Interviewer: How does a nanobody grip a largely helical surface where hydrophobic side chains lie among charged ones? That is the problem at this site on large ribosomal subunit protein uL22 from Mycoplasmataceae.

The target sequence is: MEAKALAKNIRISSQKANLVCELIRYKTVDQAFSILDTSNKKAASLLKKVLNAAVANATENHGMLNEDLVIIKAVANEGPTIKRYRPRAKGRVDQKLKRTSHLEIVLSDDFNKKEKKITKKSKEITNGTKS

The starting nanobody is: DVQLVESGGGLVQPGGSLRLSCAASGDLSRLIAMGWYRQAPGKQRELVATIPSPEFTYYADSVKGRFTISRDNAKNTVYLQMNSLRPEDTAVYYCNALILRPGGRLEKYWGQGTLVTVSS

Backbone model:
């Protein structure tokens, strides 16, 4: 089973984002969050949001609570580039390029099915009262 | 442990509005998402809305355009603005939190629920 999240038109270059994507590809979700948490890069904070959405999608829409989730795809595809012109002194103009990317994360629950490292159990807990 | 406290339920006439709140407290390391479910008498609990981040929101088809979920990350609080309420929206509304624990274990936490009644 696979679950994904896609964020379009994010203000980051695809080259910068893909460097971080490479760090988290084929990691478990827990490992990926640890990597992203220790990075000071803009792409890390952006990819953390996409990863949150992918994990939420996996659990709410596909019921993937009891499995090791592994990132099988993490990629930044080039989006539209916004060209801006900034006035400068003496009648000159500078061209500014504002690159965007589409950030995609795909999770799988069966990537490491040969052998499980830890048996995982989902828990549903109500405030002091079982439902 | 995590505790979720809902508020804002009550009795309202059709076409009316309510705003639900849910504050999360306790061990909230790596809170993935918060959301709202509801359960009408004799029915299964169903997803109403979820918000993994301010930029990503998901709604059940039955509430799209009428309900808005939002989140205040600084207060670990989620809100559900319910407009144009109908008798079919009558249910106990449960707040939910999805948390990733060390070792990759996912946990879902539930509040006690808040009753919303829509009737004349």
């Amino acid at each position: 089973m696979e679950a994904k999240a896609l964020a379009k038109n994010i203000r980051i270059s695809s080259q910068k984002a893909n460097l971080v994507c490479e760090l988290i590809r084929y990691k478990t979700v827990d490992q990926a969050f640890s990597i992203l948490d220790t990075s000071n890069k803009k792409a890390a904070s952006l990819l953390k949001k996409v990863l949150n959405a992918a994990v939420a999608n996996a659990t709410e829409n596909h019921g993937m609570l009891n499995e090791d989730l592994v990132i099988i795809k993490a990629v930044a595809n080039e989006g539209p580039t916004i060209k801006r012109y900034r006035p400068r002194a003496k009648g000159r103009v500078d061209q500014k390029l504002k690159r965007t990317s589409h950030l995609e994360i795909v999770l799988s629950d069966d990537f490491n099915k040969k052998e499980k490292k830890i048996t995982k159990k989902s828990k549903e807990i109500t405030n002091g009262t079982k439902s | 442990d995590v505790q979720l406290v809902e508020s804002g339920g009550g009795l309202v006439q059709p076409g009316g509005s309510l705003r639900l709140s849910c504050a999360a407290s306790g061990d909230l390391s790596r809170l993935i998402a918060m959301g709202w479910y509801r359960q009408a008498p004799g029915k299964q609990r169903e997803l109403v809305a979820t918000i993994p981040s301010p930029e990503f929101t998901y709604y059940a088809d039955s509430v799209k355009g009428r309900f808005t979920i939002s989140r205040d990350n600084a207060k670990n609080t989620v809100y559900l603005q319910m407009n144009s309420l109908r008798p079919e929206d009558t249910a106990v509304y449960y707040c939910n939190a999805l948390i990733l624990r060390p070792g990759g274990r996912l946990e879902k936490y539930w509040g006690q629920g808040t009753l919303v009644t829509v009737s004349s």

Designer: It has to cover the nonpolar patches without leaving buried charges unpaired. All the structures and outcomes here are computed, not measured. Numbering runs sequentially along each chain, without an antibody scheme, and each mutant is compared with the baseline, the best design so far.

Interviewer: What does Ser53→Tyr + Leu98→Asn do?

Designer: It scores far below the start. In CDR2, Ser53 only grazes target Lys49, while Leu98 in CDR3 rests against target Thr59. The mutant has no reliable placement, so the cost could lie in the added bulk or the new polarity.

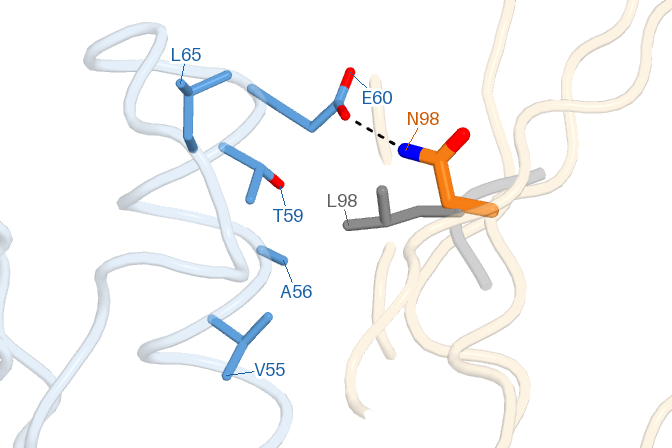
Leu98→Asn near target Thr59 and Glu60, with the old side chain gray, the new one orange and target residues blue. Each close-up shows one of several predicted models, with close polar atoms joined by dashes; only those that persist from model to model count as bonds in the text.

Interviewer: And Arg30→Tyr + Phe56→Asp?

Designer: Predicted affinity is much lower, with no dependable pose. Arg30 in CDR1 lies against target Phe33 and pairs with Asp37; Phe56 in CDR2 covers target Leu6, Ala7 and Ala53. Removing a salt bridge and putting charge on a nonpolar patch could both contribute.

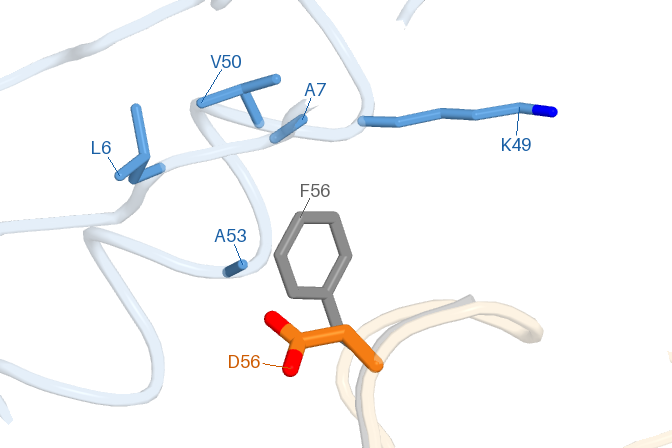
Phe56→Asp, overlaid on the baseline pose, near target Leu6, Ala7 and Ala53.

Interviewer: What about Leu98→Tyr + Leu100→Met, both in CDR3?

Designer: That is expected to hurt badly. Leu98 meets target Thr59, and Leu100 meets target Val29 and Phe33. A large ring or a more flexible chain may fit poorly, but the complex is too uncertain to tell.

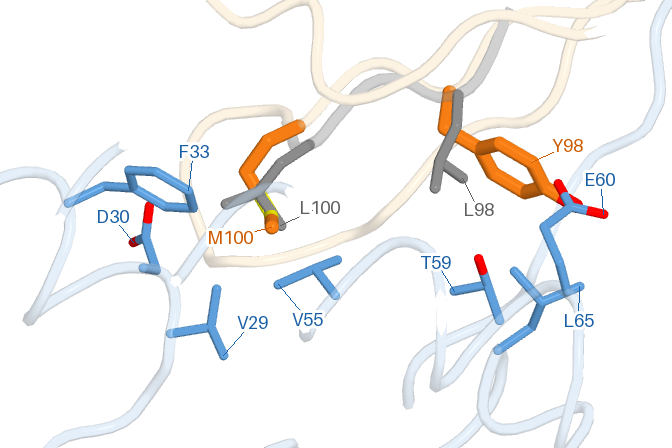
Leu98→Tyr + Leu100→Met, overlaid on the baseline pose, near target Val29, Phe33 and Thr59.

Interviewer: Arg30→Lys + Gly103→Phe?

Designer: The pair is predicted to be strongly deleterious, and no clear pose emerges. Lysine keeps the charge but lacks arginine's flat group beside target Phe33. Gly103 makes a backbone hydrogen bond to target Asp30, which phenylalanine might disturb by reshaping CDR3.

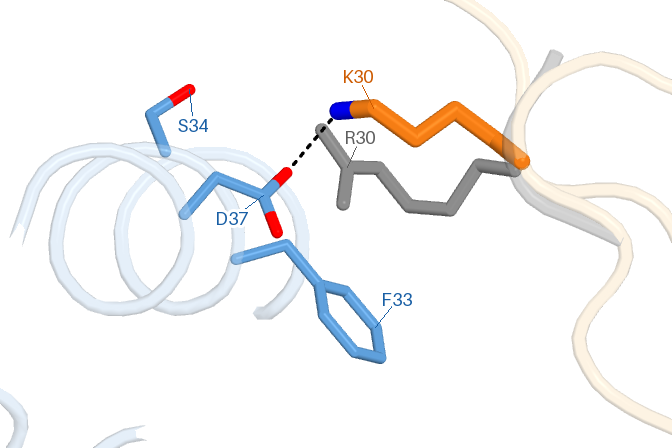
Arg30→Lys beside target Phe33, Ser34 and Asp37.

Interviewer: How does Glu55→Asp fare?

Designer: It scores far below the baseline. Glu55 in CDR2 lies along target Lys49 and forms a salt bridge with it. Aspartate is one carbon shorter and may not reach, though there is no trustworthy pose to confirm that.

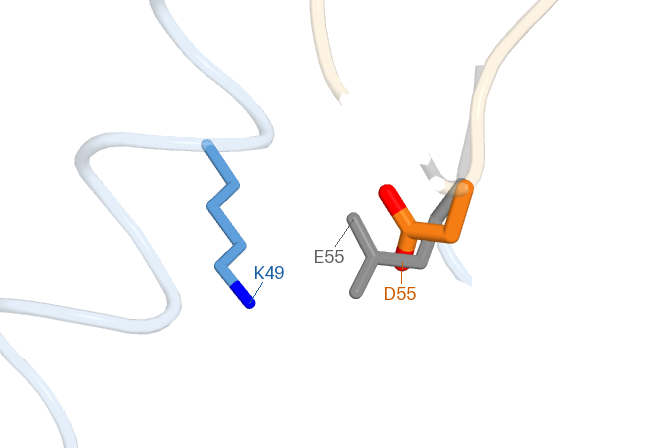
Glu55→Asp, overlaid on the baseline pose, beside target Lys49.

Interviewer: And Leu100→Tyr?

Designer: The modelled interface improves, making this the baseline. Tyrosine keeps leucine's contacts with target Val29 and Phe33 and adds hydrogen bonds to target Asn66 and the Asp30 backbone. A ring with a polar tip plausibly suits this mixed patch. Elsewhere, binder Leu98 trades target Thr59 for Ala56 and Glu60.

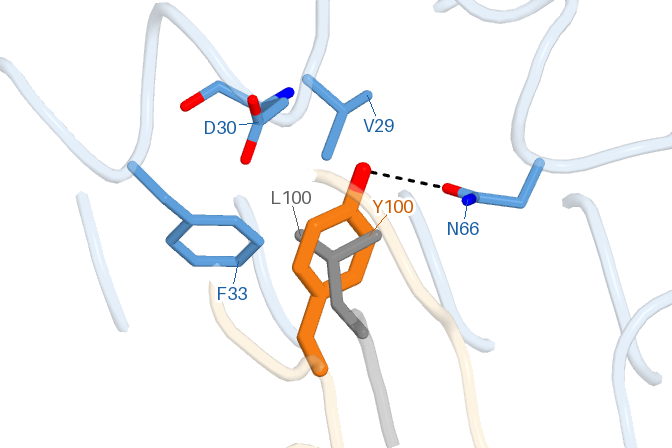
Leu100→Tyr among target Val29, Asp30, Phe33 and Asn66.

Interviewer: What does Glu55→Asp do on this baseline?

Designer: Predicted affinity is lower. Here glutamate only brushes target Lys49, and aspartate makes no lasting contact. Binder Tyr100 also loses its hydrogen bond to target Asn66, which the local contacts don't explain.

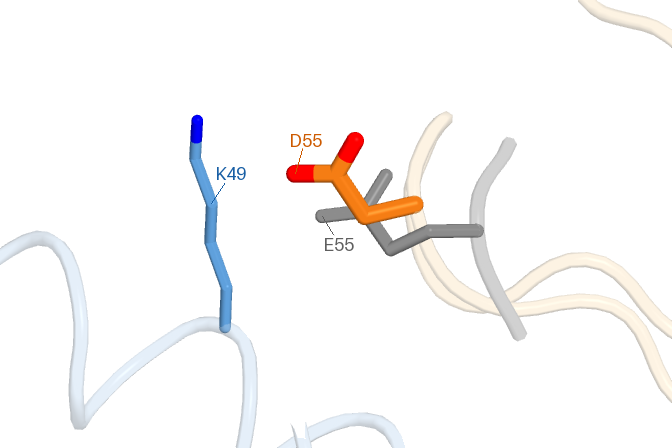
Glu55→Asp near target Lys49.

Interviewer: Phe56→Trp + Tyr100→Lys?

Designer: That is expected to hurt greatly, leaving the docking unresolved. Tryptophan may be too large for Phe56's place against target Ala5, Leu6, Ala7 and Ala53, while lysine gives up the ring against target Val29 and Phe33.

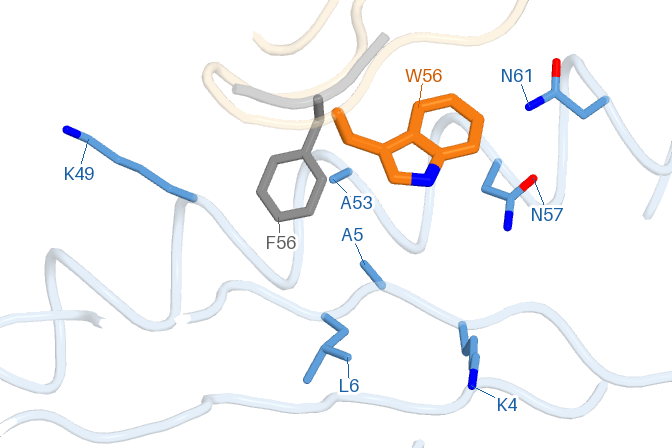
Phe56→Trp, overlaid on the baseline pose, near target Ala5, Leu6 and Ala53.

Interviewer: What about Ser53→Asn + Asn96→Phe?

Designer: It is predicted to be beneficial, and both mutations carry forward. Where serine has no stable contact, asparagine touches target Lys49 and hydrogen-bonds to its backbone. In CDR3, Phe96 lies against target Glu60, which Asn96 hardly reaches. The binder shifts, and its framework Leu47 meets that glutamate too. Either mutation could supply the gain.

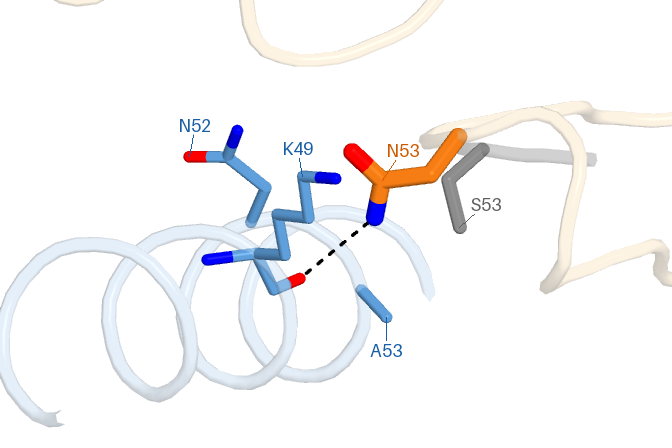
Ser53→Asn beside target Lys49, Asn52 and Ala53.

Interviewer: And Tyr100→Val + Gly104→Lys?

Designer: This scores below the baseline. Tyr100 and the Gly104 backbone both hydrogen-bond to target Asp30 and Asn66. In the shifted complex, neither replacement holds a contact. Valine may be too short, or the loop may need glycine's flexibility.

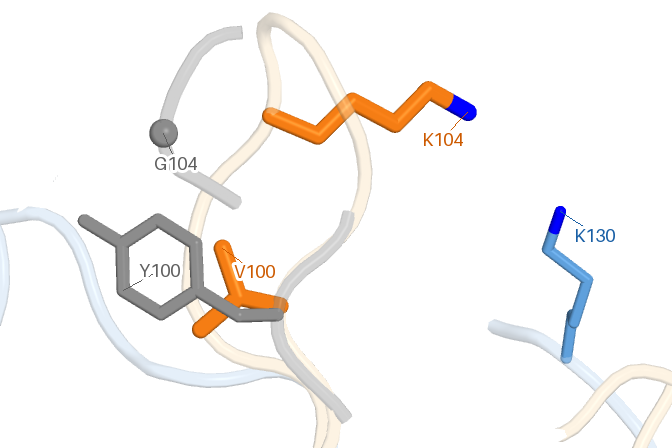
Tyr100→Val + Gly104→Lys, with the old binder overlaid on the new pose and target Lys130 drawn.

Interviewer: Tyr100→Leu + Pro102→Arg + Lys108→Arg?

Designer: Predicted affinity is higher, and all three CDR3 mutations join the baseline. Leu100 gives up tyrosine's hydrogen bonds but still touches target Asp30 and Phe33. Arg108 keeps lysine's salt bridge to target Glu60 and adds contact with target Leu65, perhaps compensating. Neither residue at binder position 102 engages the target steadily. The combined result doesn't show that leucine itself beats tyrosine.

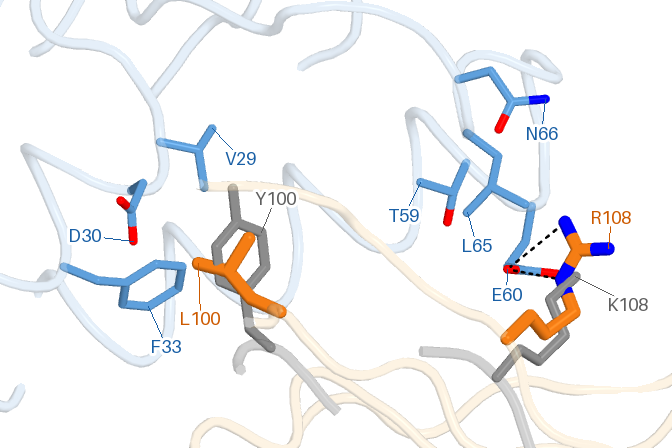
Tyr100→Leu + Lys108→Arg with target Asp30, Phe33, Glu60 and Leu65.

Interviewer: What happens with Leu98→His?

Designer: The modelled interface deteriorates sharply. Histidine keeps the contact with target Thr59 and adds hydrogen bonds to it and Glu60. But the binder moves: its Tyr37 and Thr50 lose their packing against target Glu60, and its Ile32 leaves target Asn52. The new bonds apparently don't repay the disrupted fit.

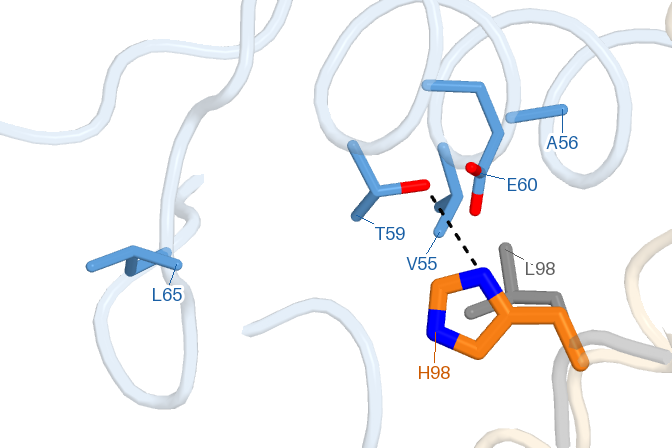
Leu98→His near target Thr59, Glu60 and Leu65.

Interviewer: And Arg30→Phe + Thr50→Ile + Tyr58→Pro?

Designer: It scores far below the baseline. Phe30 touches target Asp37 and Lys48 but cannot form arginine's salt bridge. In CDR2, Ile50 adds contact with target Ala56, while Pro58 loses target Asn61. The pose changes, and binder Glu55 loses its pairing with target Lys49, so missing salt bridges may be part of the cost.

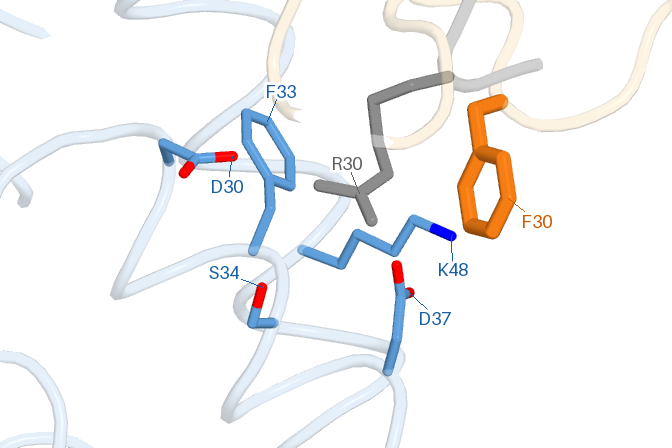
Arg30→Phe near target Phe33, Asp37 and Lys48.

Interviewer: Phe56→Met + Leu100→Ile?

Designer: That is predicted to be deleterious. Phe56 now nestles among target Leu6, Ala7, Val50, Ala53 and Ile125 through Asn127, whereas methionine reaches only target Ala5 and Ala53. Ile100 keeps target Phe33 but drops Asp30, and binder Glu55 again loses its salt bridge. Sparser packing is a likely contributor.

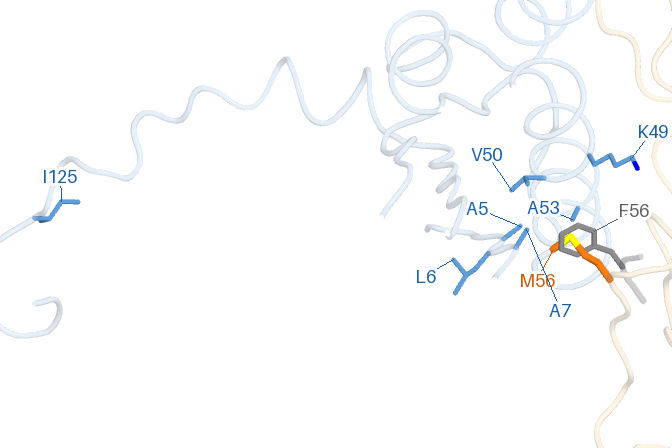
Phe56→Met among target Ala5, Leu6, Ala53 and Ile125.

Interviewer: How about Ile32→Asp + Pro52→Ile + Arg108→Thr?

Designer: Predicted affinity is far lower, without a credible pose. Ile32 in CDR1 covers target Phe33, Asn52 and Val55, a probably poor setting for a carboxylate. Isoleucine replaces CDR2's rigid proline against target Ala53 and Ala56, and threonine cannot make the salt bridge to target Glu60. Any of these could matter.

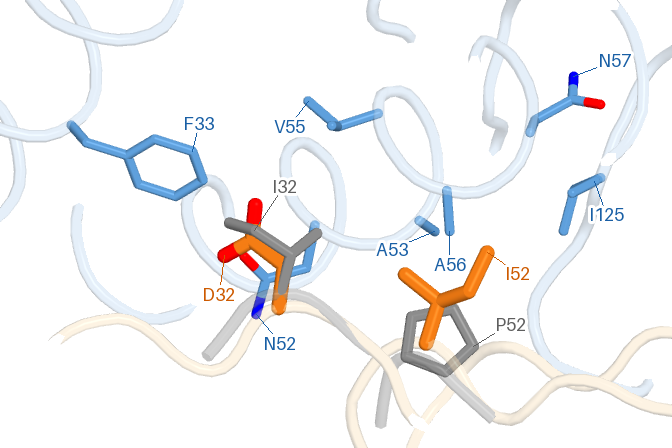
Pro52→Ile + Ile32→Asp, overlaid on the baseline pose, near target Phe33, Asn52 and Val55.

Interviewer: And Ala33→Leu + Gly104→Ala + Leu106→Ile?

Designer: It is expected to hurt severely. Ala33 in CDR1 and Gly104 only skim target Ala56 and Asp30, respectively, while Leu106 in CDR3 touches target Val55. Added bulk or altered branching might crowd the interface, but the placement is too doubtful to say.

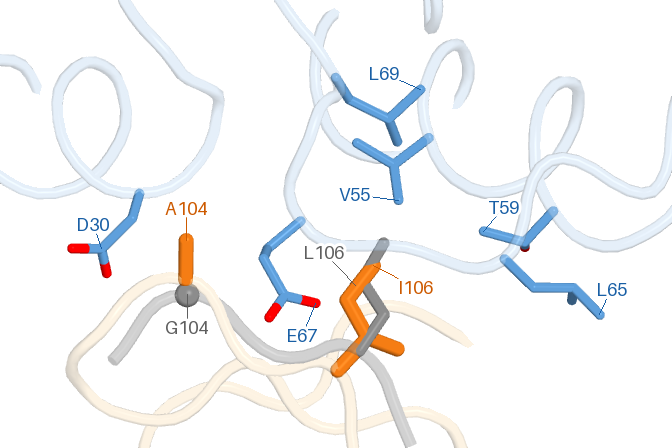
Leu106→Ile + Gly104→Ala near target Asp30, Val55 and Leu65.

Interviewer: Which design comes out best overall?

Designer: The one carrying Ser53→Asn + Asn96→Phe + Pro102→Arg + Lys108→Arg, with position 100 back at leucine. It scores far above the start, and its interface is confidently predicted.

Its sequence is: DVQLVESGGGLVQPGGSLRLSCAASGDLSRLIAMGWYRQAPGKQRELVATIPNPEFTYYADSVKGRFTISRDNAKNTVYLQMNSLRPEDTAVYYCFALILRRGGRLERYWGQGTLVTVSS

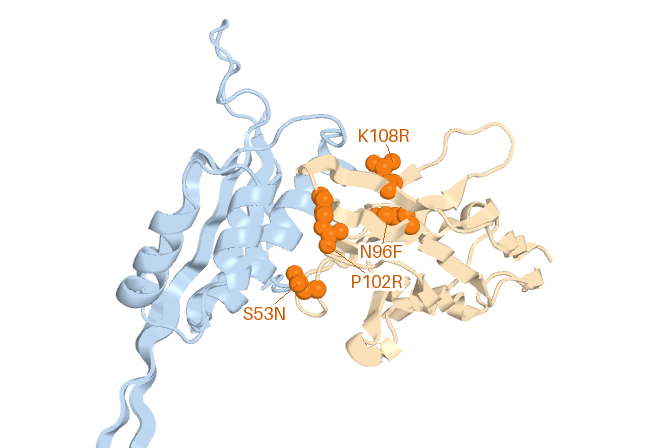
The final complex, with the target pale blue, the binder pale orange and side chains that differ from the start as orange spheres.

Interviewer: So what does this target want from a binder?

Designer: The predictions favor close nonpolar packing supported by long charged side chains. On the binder, that means Phe56 on the patch around target Leu6, Ile32 and Pro52 against the helical surface, leucines at 98 and 106, and leucine or tyrosine at 100. Binder Arg30, Glu55 and Arg108 pair with target Asp37, Lys49 and Glu60, respectively. Binder Asn53 adds a hydrogen bond to the target backbone, and Phe96 helps enclose target Glu60.

The clearest things to avoid are aspartate at binder position 55 and histidine at 98. With less certainty, because those mutations come in groups, the predictions also disfavor charge at binder positions 32 and 56, replacing Arg30 or Phe56, and adding side chains to Gly103 or Gly104.